# Mutating an antibody Fv against a Chitinophagaceae response regulator

The target was a response regulator transcription factor from Chitinophagaceae, possibly a single domain of it: MKKVMIIEDDEAILDALSIIFTRAGYETSGFINGNFLLEGEFDIPDLFVIDKLLLGVDGLDICKYLKGLPATQHLPIIILSATPYLQEQVKRAGADGYLEKPFSNNNLLQLAEDLLNGTNRPLH

The starting Fv, with each chain numbered sequentially: VH: EVKLEESGGGLVQPGRSMKLSCVASGFDFSFHKMNWVRQSPEKGLEWIAQIKSKYQNLETYYSDSVKGRFTISRDDSKSSVYLQMKNLRSEDMGIYYCTWAAVGESNWGQGTSVTVSS VL: DVVMTQTPLSLPVSLGDQASISCRSSQSLLKSNGKNSLHWYLQKPGQSPKLLIHRASERASGVPDRFSGSGSGTDFTLKISRVEAEDLGVYFCSQSLNGRWTFGGGTKLELK

All structures and binding outcomes here were computed, and no affinity measurement supports them.

## Round 1. Heavy-chain S53→L

Heavy-chain S53, in CDR-H2, only grazed target L38. Mutating it to leucine greatly reduced predicted binding, and the starting design remained the running best. The variant could not be placed reliably on the target, and serine's marginal contact did not explain so large a loss.

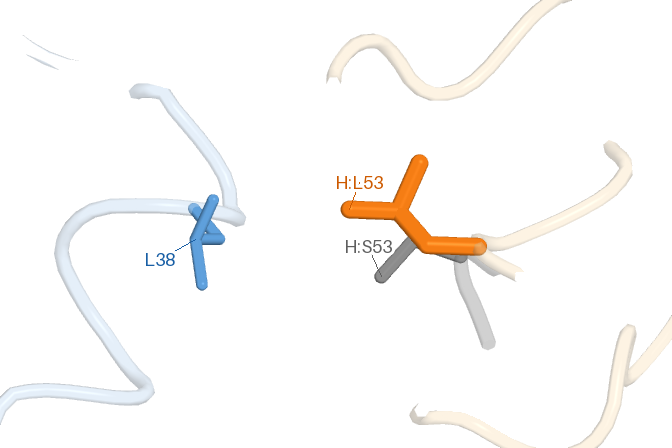
Heavy-chain S53→L near target L38, with the old side chain gray, the new one orange and the target blue. Each close-up shows one of several predicted models, with close polar atoms joined by dashes; only those that persist from model to model count as bonds in the text.

## Round 2. Light-chain S96→I

Light-chain S96, in CDR-L3, hydrogen-bonded to target E41. Isoleucine was predicted to be harmful and was dropped. No dependable pose emerged, but isoleucine has no hydroxyl, so the carboxylate probably lost a polar partner.

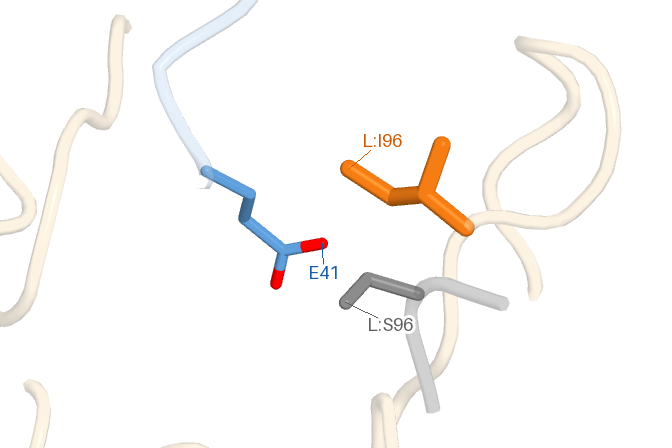
Light-chain S96→I beside target E41.

## Round 3. Heavy-chain A102→Y

Heavy-chain A102, in CDR-H3, rested against target L69. With tyrosine, predicted binding was essentially unchanged, so alanine stayed. The new residue reached target G40 and P70 as well as L69, and heavy-chain H32 also met L69. The site apparently had room for a ring but gained little from it.

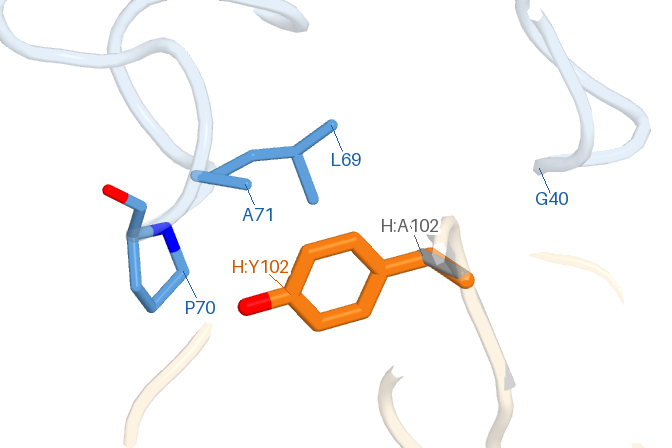
Heavy-chain A102→Y with target G40, L69, P70 and A71.

## Round 4. Heavy-chain K33→H and A102→T

Heavy-chain K33, in CDR-H1, lay against target E39, forming a salt bridge with its side chain and a hydrogen bond to its backbone. Heavy-chain A102 touched target L69. With histidine and threonine in their places, the modelled interaction got much weaker, and neither was kept.

The binding pose was uncertain. Histidine is shorter than lysine and mostly neutral, making a lost salt bridge plausible, although the two mutations' effects could not be separated.

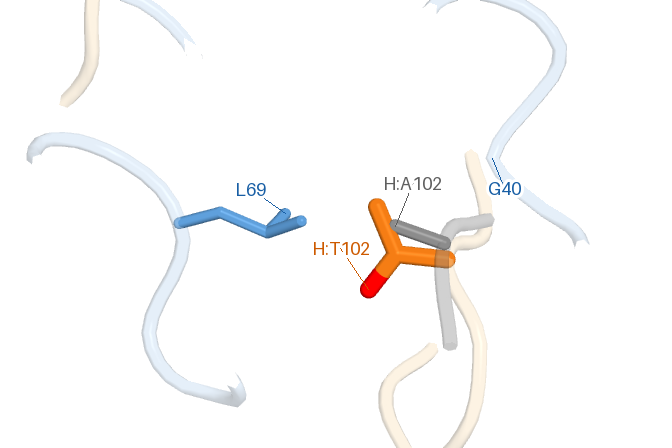
Heavy-chain A102→T, overlaid on the earlier design's pose, near target G40 and L69.

## Round 5. Heavy-chain F31→A and V103→P

Heavy-chain F31, in CDR-H1, contacted the target's helical residues L38, D61, K64 and Y65. Heavy-chain V103, in CDR-H3, touched target E41, F42 and I44 and shared a backbone hydrogen bond with G40. The double mutation was expected to reduce affinity sharply and was discarded.

No reliable complex was obtained. Alanine removes the aromatic surface, while proline restricts the backbone and lacks an amide hydrogen, so either could have contributed.

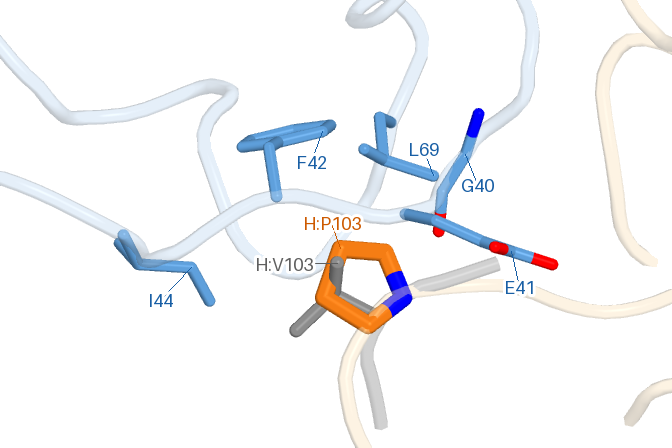
Heavy-chain V103→P among target G40, E41, F42, I44 and L69.

## Round 6. Heavy-chain A102→V and V103→L

Both mutations enlarged aliphatic side chains: heavy-chain A102 beside target L69, and heavy-chain V103 against target G40, E41, F42 and I44. Predicted binding improved, and the pair entered the running best.

Heavy-chain V102 touched target G40 and L69. Heavy-chain L103 preserved the backbone hydrogen bond and nestled against target G40, F42, I44 and A71. Light-chain R55 replaced light-chain K31 as the salt-bridge partner of target E41, and heavy-chain W100 left target L69. Better filling of the space between the target's loops may have helped, though neither mutation could be credited alone.

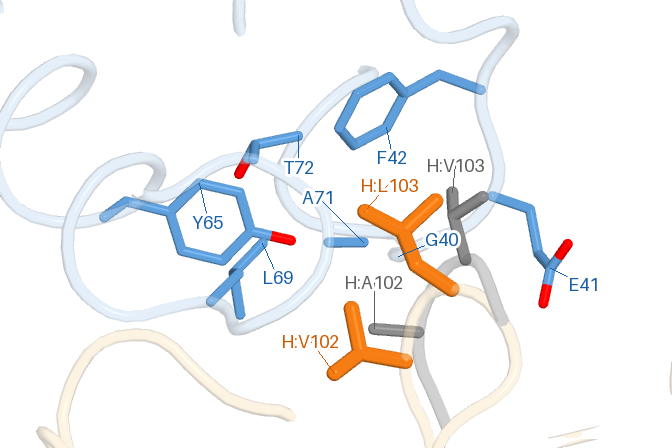
Heavy-chain A102→V and V103→L with target G40, E41, F42, L69 and A71.

## Round 7. Heavy-chain L103→K

Heavy-chain L103 sat among target G40, F42, I44 and A71. Predicted binding was far weaker with lysine, so leucine was retained. The variant's contacts could not be established, but burying a charge in this largely nonpolar patch was probably costly, despite the acidic residues nearby.

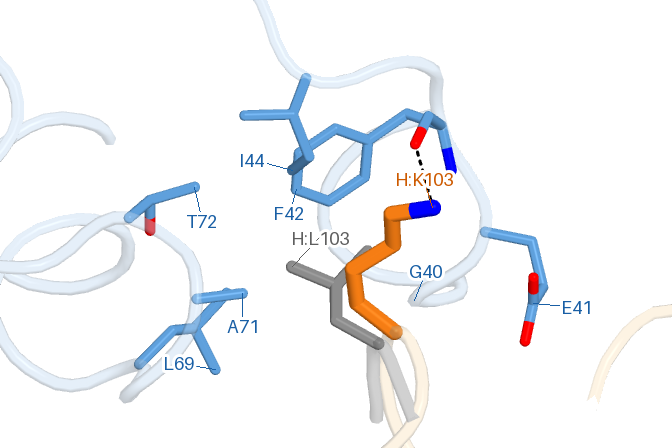
Heavy-chain L103→K with target G40, F42, I44 and A71.

## Round 8. Heavy-chain F31→W

In the running best, heavy-chain F31 leaned on target D61, K64 and Y65. Tryptophan reduced predicted binding and was not adopted. It touched D61 and Y65 but no longer K64. Heavy-chain H32 also lost target Y65, and heavy-chain Y55 lost target V57 and D61, suggesting that the larger ring pushed its neighbours off the surface.

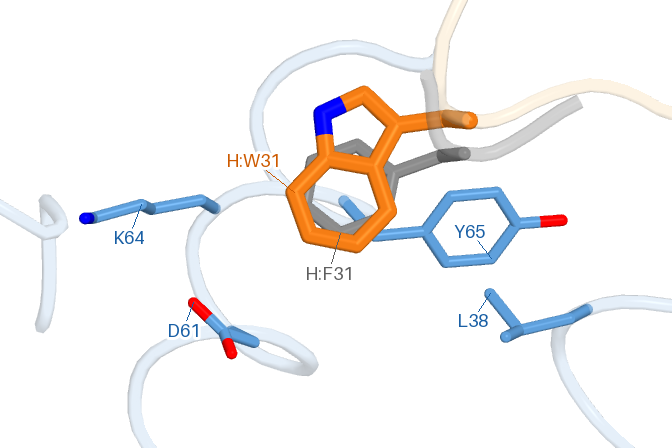
Heavy-chain F31→W against target L38, D61, K64 and Y65.

## Round 9. Heavy-chain L103→G

This mutation removed the side chain of heavy-chain L103, which contacted target G40, F42, I44 and A71. It was predicted to be very harmful, and the running best stood. No trustworthy pose was found. Glycine can still form backbone hydrogen bonds, so lost nonpolar packing and a looser loop were the likelier causes.

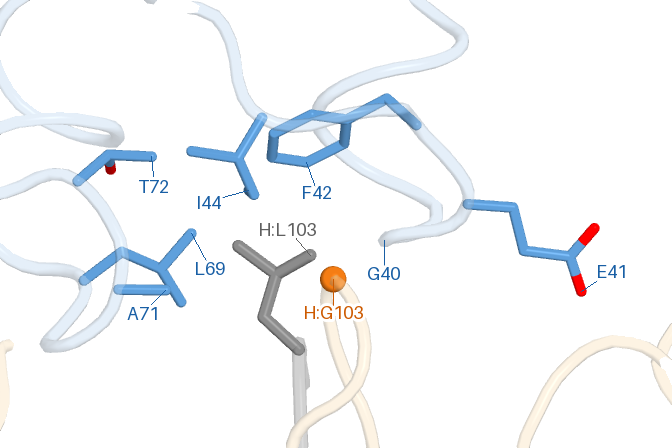
Heavy-chain L103→G with target G40, F42, I44 and A71.

## Round 10. Heavy-chain S53→I

Heavy-chain S53 still made only glancing contact with target L38. Isoleucine left predicted binding about the same and was not carried forward.

Heavy-chain I53 and Y55 reached target Y65, while heavy-chain H32 lost it. Heavy-chain F31 traded target D61 for G68, and heavy-chain Y55 lost target V57. These shifts may have cancelled out. Leucine's result in round 1 was therefore hard to blame on size alone; its different branching or the earlier CDR-H3 sequence may have mattered.

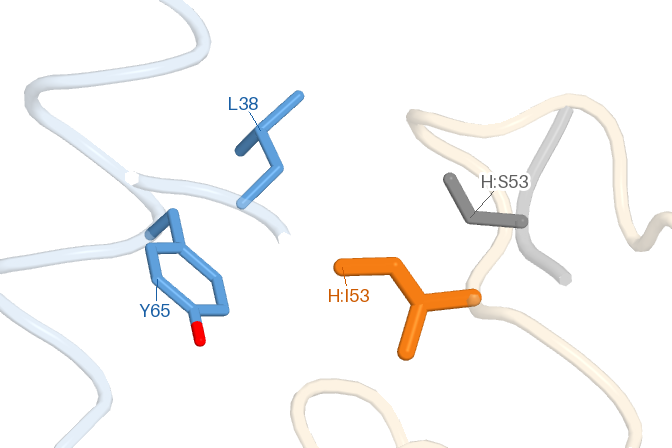
Heavy-chain S53→I near target L38 and Y65.

## Round 11. Heavy-chain E105→Y

Heavy-chain E105, in CDR-H3, lay against target P70. The modelled interaction got stronger with tyrosine, which joined the running best. Its partner was still P70, so the contacts alone did not explain the gain. Aromatic rings often sit well on proline, and removing a negative charge may also have suited this acidic surface.

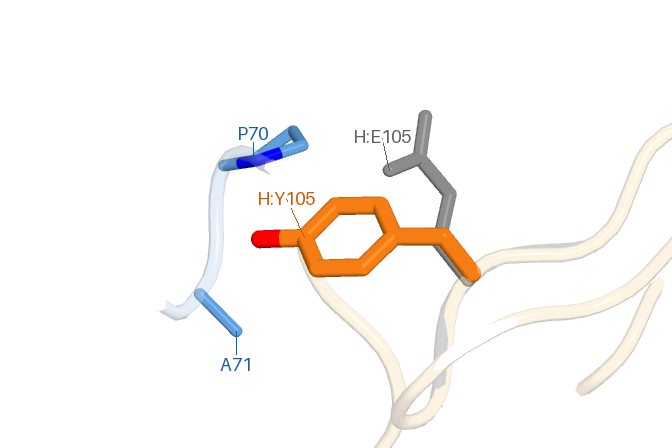
Heavy-chain E105→Y beside target P70 and A71.

## Round 12. Heavy-chain K33→I and S53→A

Heavy-chain K33 held target E39 through charge, packing and a hydrogen bond, while heavy-chain S53 brushed target L38. Together the mutations were expected to reduce affinity, and both were set aside.

Heavy-chain I33 kept only the packing on E39, and heavy-chain A53 hardly reached L38. Other contacts shifted: heavy-chain Y55 gained a hydrogen bond to the backbone of target G34, while heavy-chain L103 lost its bond to target G40. As in round 4, losing lysine's charge was a plausible cause, but it was not isolated.

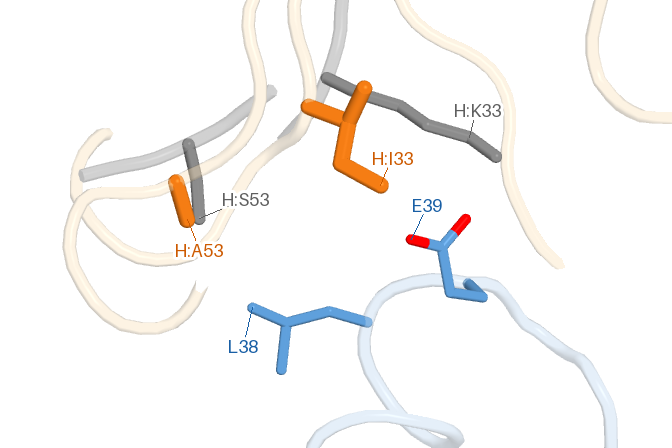
Heavy-chain K33→I and S53→A with target L38 and E39.

## Round 13. Heavy-chain Q56→L

Heavy-chain Q56, in CDR-H2, touched target L38 and hydrogen-bonded to target E39. With leucine, predicted binding was much stronger, and this variant became the running best.

Leucine gave up the hydrogen bond and fitted against target N35, L38 and E39. Light-chain N33 also gained a hydrogen bond to target D43. Covering this helix face with nonpolar surface was probably worth more than glutamine's bond, since E39 already had heavy-chain K33 and K52 as partners.

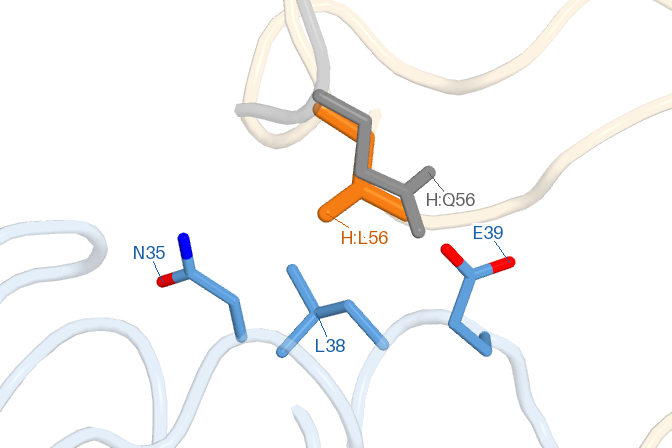
Heavy-chain Q56→L against target N35, L38 and E39.

## Round 14. Heavy-chain K52→D

Heavy-chain K52, in CDR-H2, lay alongside target E39 and formed a salt bridge with it. Reversing the charge reduced predicted binding, so lysine stayed. Aspartate put a negative charge close to E39, and heavy-chain K33 lost its hydrogen bond to that residue's backbone. Repulsion had likely replaced attraction.

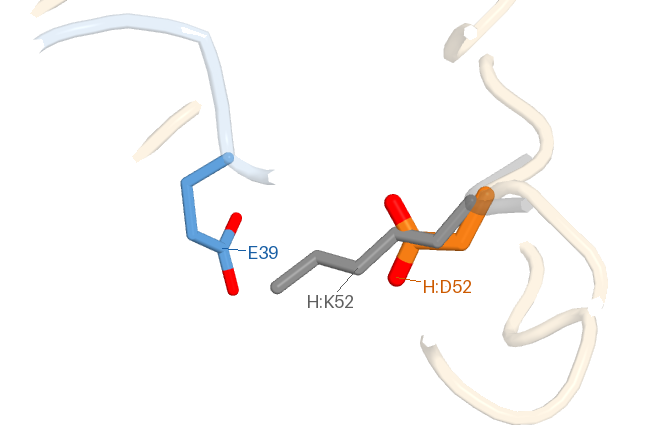
Heavy-chain K52→D next to target E39.

## Round 15. Heavy-chain L56→P

Heavy-chain L56 covered target N35, L38 and E39. The modelled interaction became far weaker with proline, which was rejected. Only the contact with N35 survived. Proline's compact ring probably could not span the helix face, and it may also have strained CDR-H2.

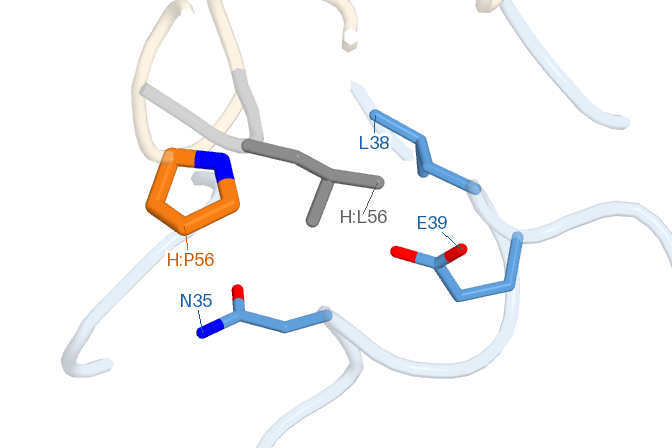
Heavy-chain L56→P with target N35, L38 and E39.

## Round 16. Heavy-chain F31→Q and V102→I

Heavy-chain F31 contacted target D61, K64 and Y65, and heavy-chain V102 contacted target G40 and L69. The pair of mutations was predicted to be highly harmful and was not kept.

Heavy-chain Q31 retained only Y65, whereas heavy-chain I102 kept valine's partners. The light chain gained polar contacts, but heavy-chain H32, K33 and L56 lost packing on target Y65, E39 and N35, respectively. This pointed toward the missing phenyl ring, without excluding an effect of isoleucine.

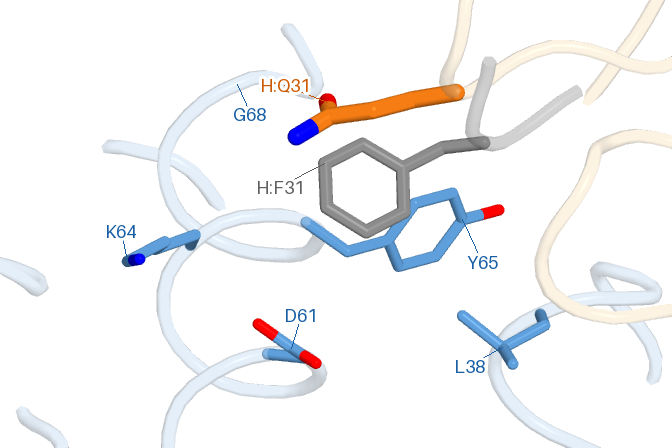
Heavy-chain F31→Q near target L38, D61, K64, Y65 and G68.

## Round 17. Heavy-chain L56→Y

Tyrosine replaced heavy-chain L56, which lay across target N35, L38 and E39. Predicted binding was greatly reduced, and leucine remained.

Tyrosine hydrogen-bonded to the backbone of N35 and touched E39, but lost L38, which heavy-chain F31 picked up. Heavy-chain K33 lost its packing and hydrogen bond with target E39, and heavy-chain Y55 lost target D61. The ring seemed too bulky to fit without disturbing its neighbours.

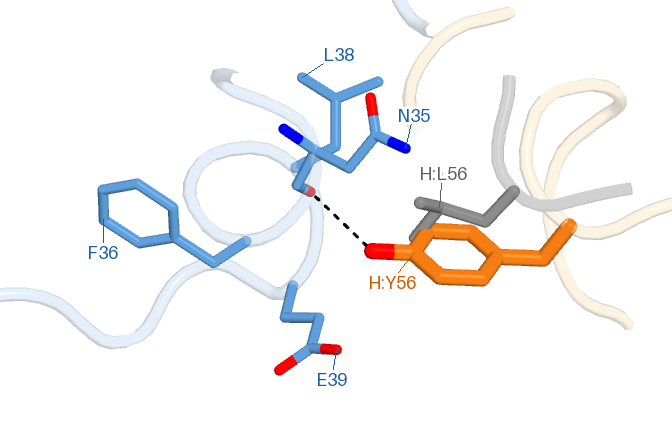
Heavy-chain L56→Y with target N35, F36, L38 and E39.

## The final design and what the predictions favored

The best design came from round 13. It carried heavy-chain Q56→L, A102→V, V103→L and E105→Y, had a confidently modelled interface, and was predicted to bind far more strongly than the start.

Its sequence: VH: EVKLEESGGGLVQPGRSMKLSCVASGFDFSFHKMNWVRQSPEKGLEWIAQIKSKYLNLETYYSDSVKGRFTISRDDSKSSVYLQMKNLRSEDMGIYYCTWAVLGYSNWGQGTSVTVSS VL: DVVMTQTPLSLPVSLGDQASISCRSSQSLLKSNGKNSLHWYLQKPGQSPKLLIHRASERASGVPDRFSGSGSGTDFTLKISRVEAEDLGVYFCSQSLNGRWTFGGGTKLELK

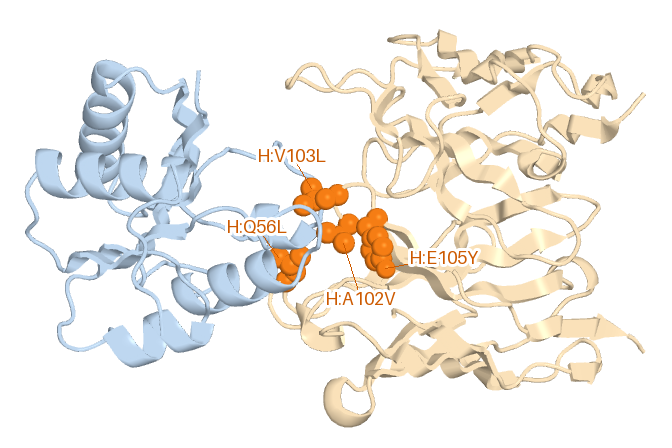
The final complex, with the target pale blue, the binder pale orange and the side chains that differ from the start as orange spheres.

On the target's helices, the predictions favored nonpolar side chains of matching size: leucine at heavy-chain 56 against target N35, L38 and E39, and phenylalanine at heavy-chain 31 against target D61, K64 and Y65, supported by heavy-chain H32 and Y55. Beside target E39 they favored positive charge, from lysine at heavy-chain 52 and probably at 33.

On the target's loops, they favored an aliphatic residue such as leucine at heavy-chain 103, reaching target F42, I44 and A71 with its backbone bonded to G40. Heavy-chain 102 appeared more permissive, and tyrosine was preferred to glutamate at heavy-chain 105, although its contact with target P70 was not evident in the final model. The light chain supplied polar partners: in that model its H54 and R55 met target E41, and its N33 met target D43.

The predictions argued against lysine or glycine at heavy-chain 103, an acid at 52, proline or tyrosine at 56, tryptophan at 31 and leucine at 53, as well as isoleucine at light-chain 96. Every variant that replaced heavy-chain F31 or K33 also had weaker predicted binding, though most of them carried a second mutation.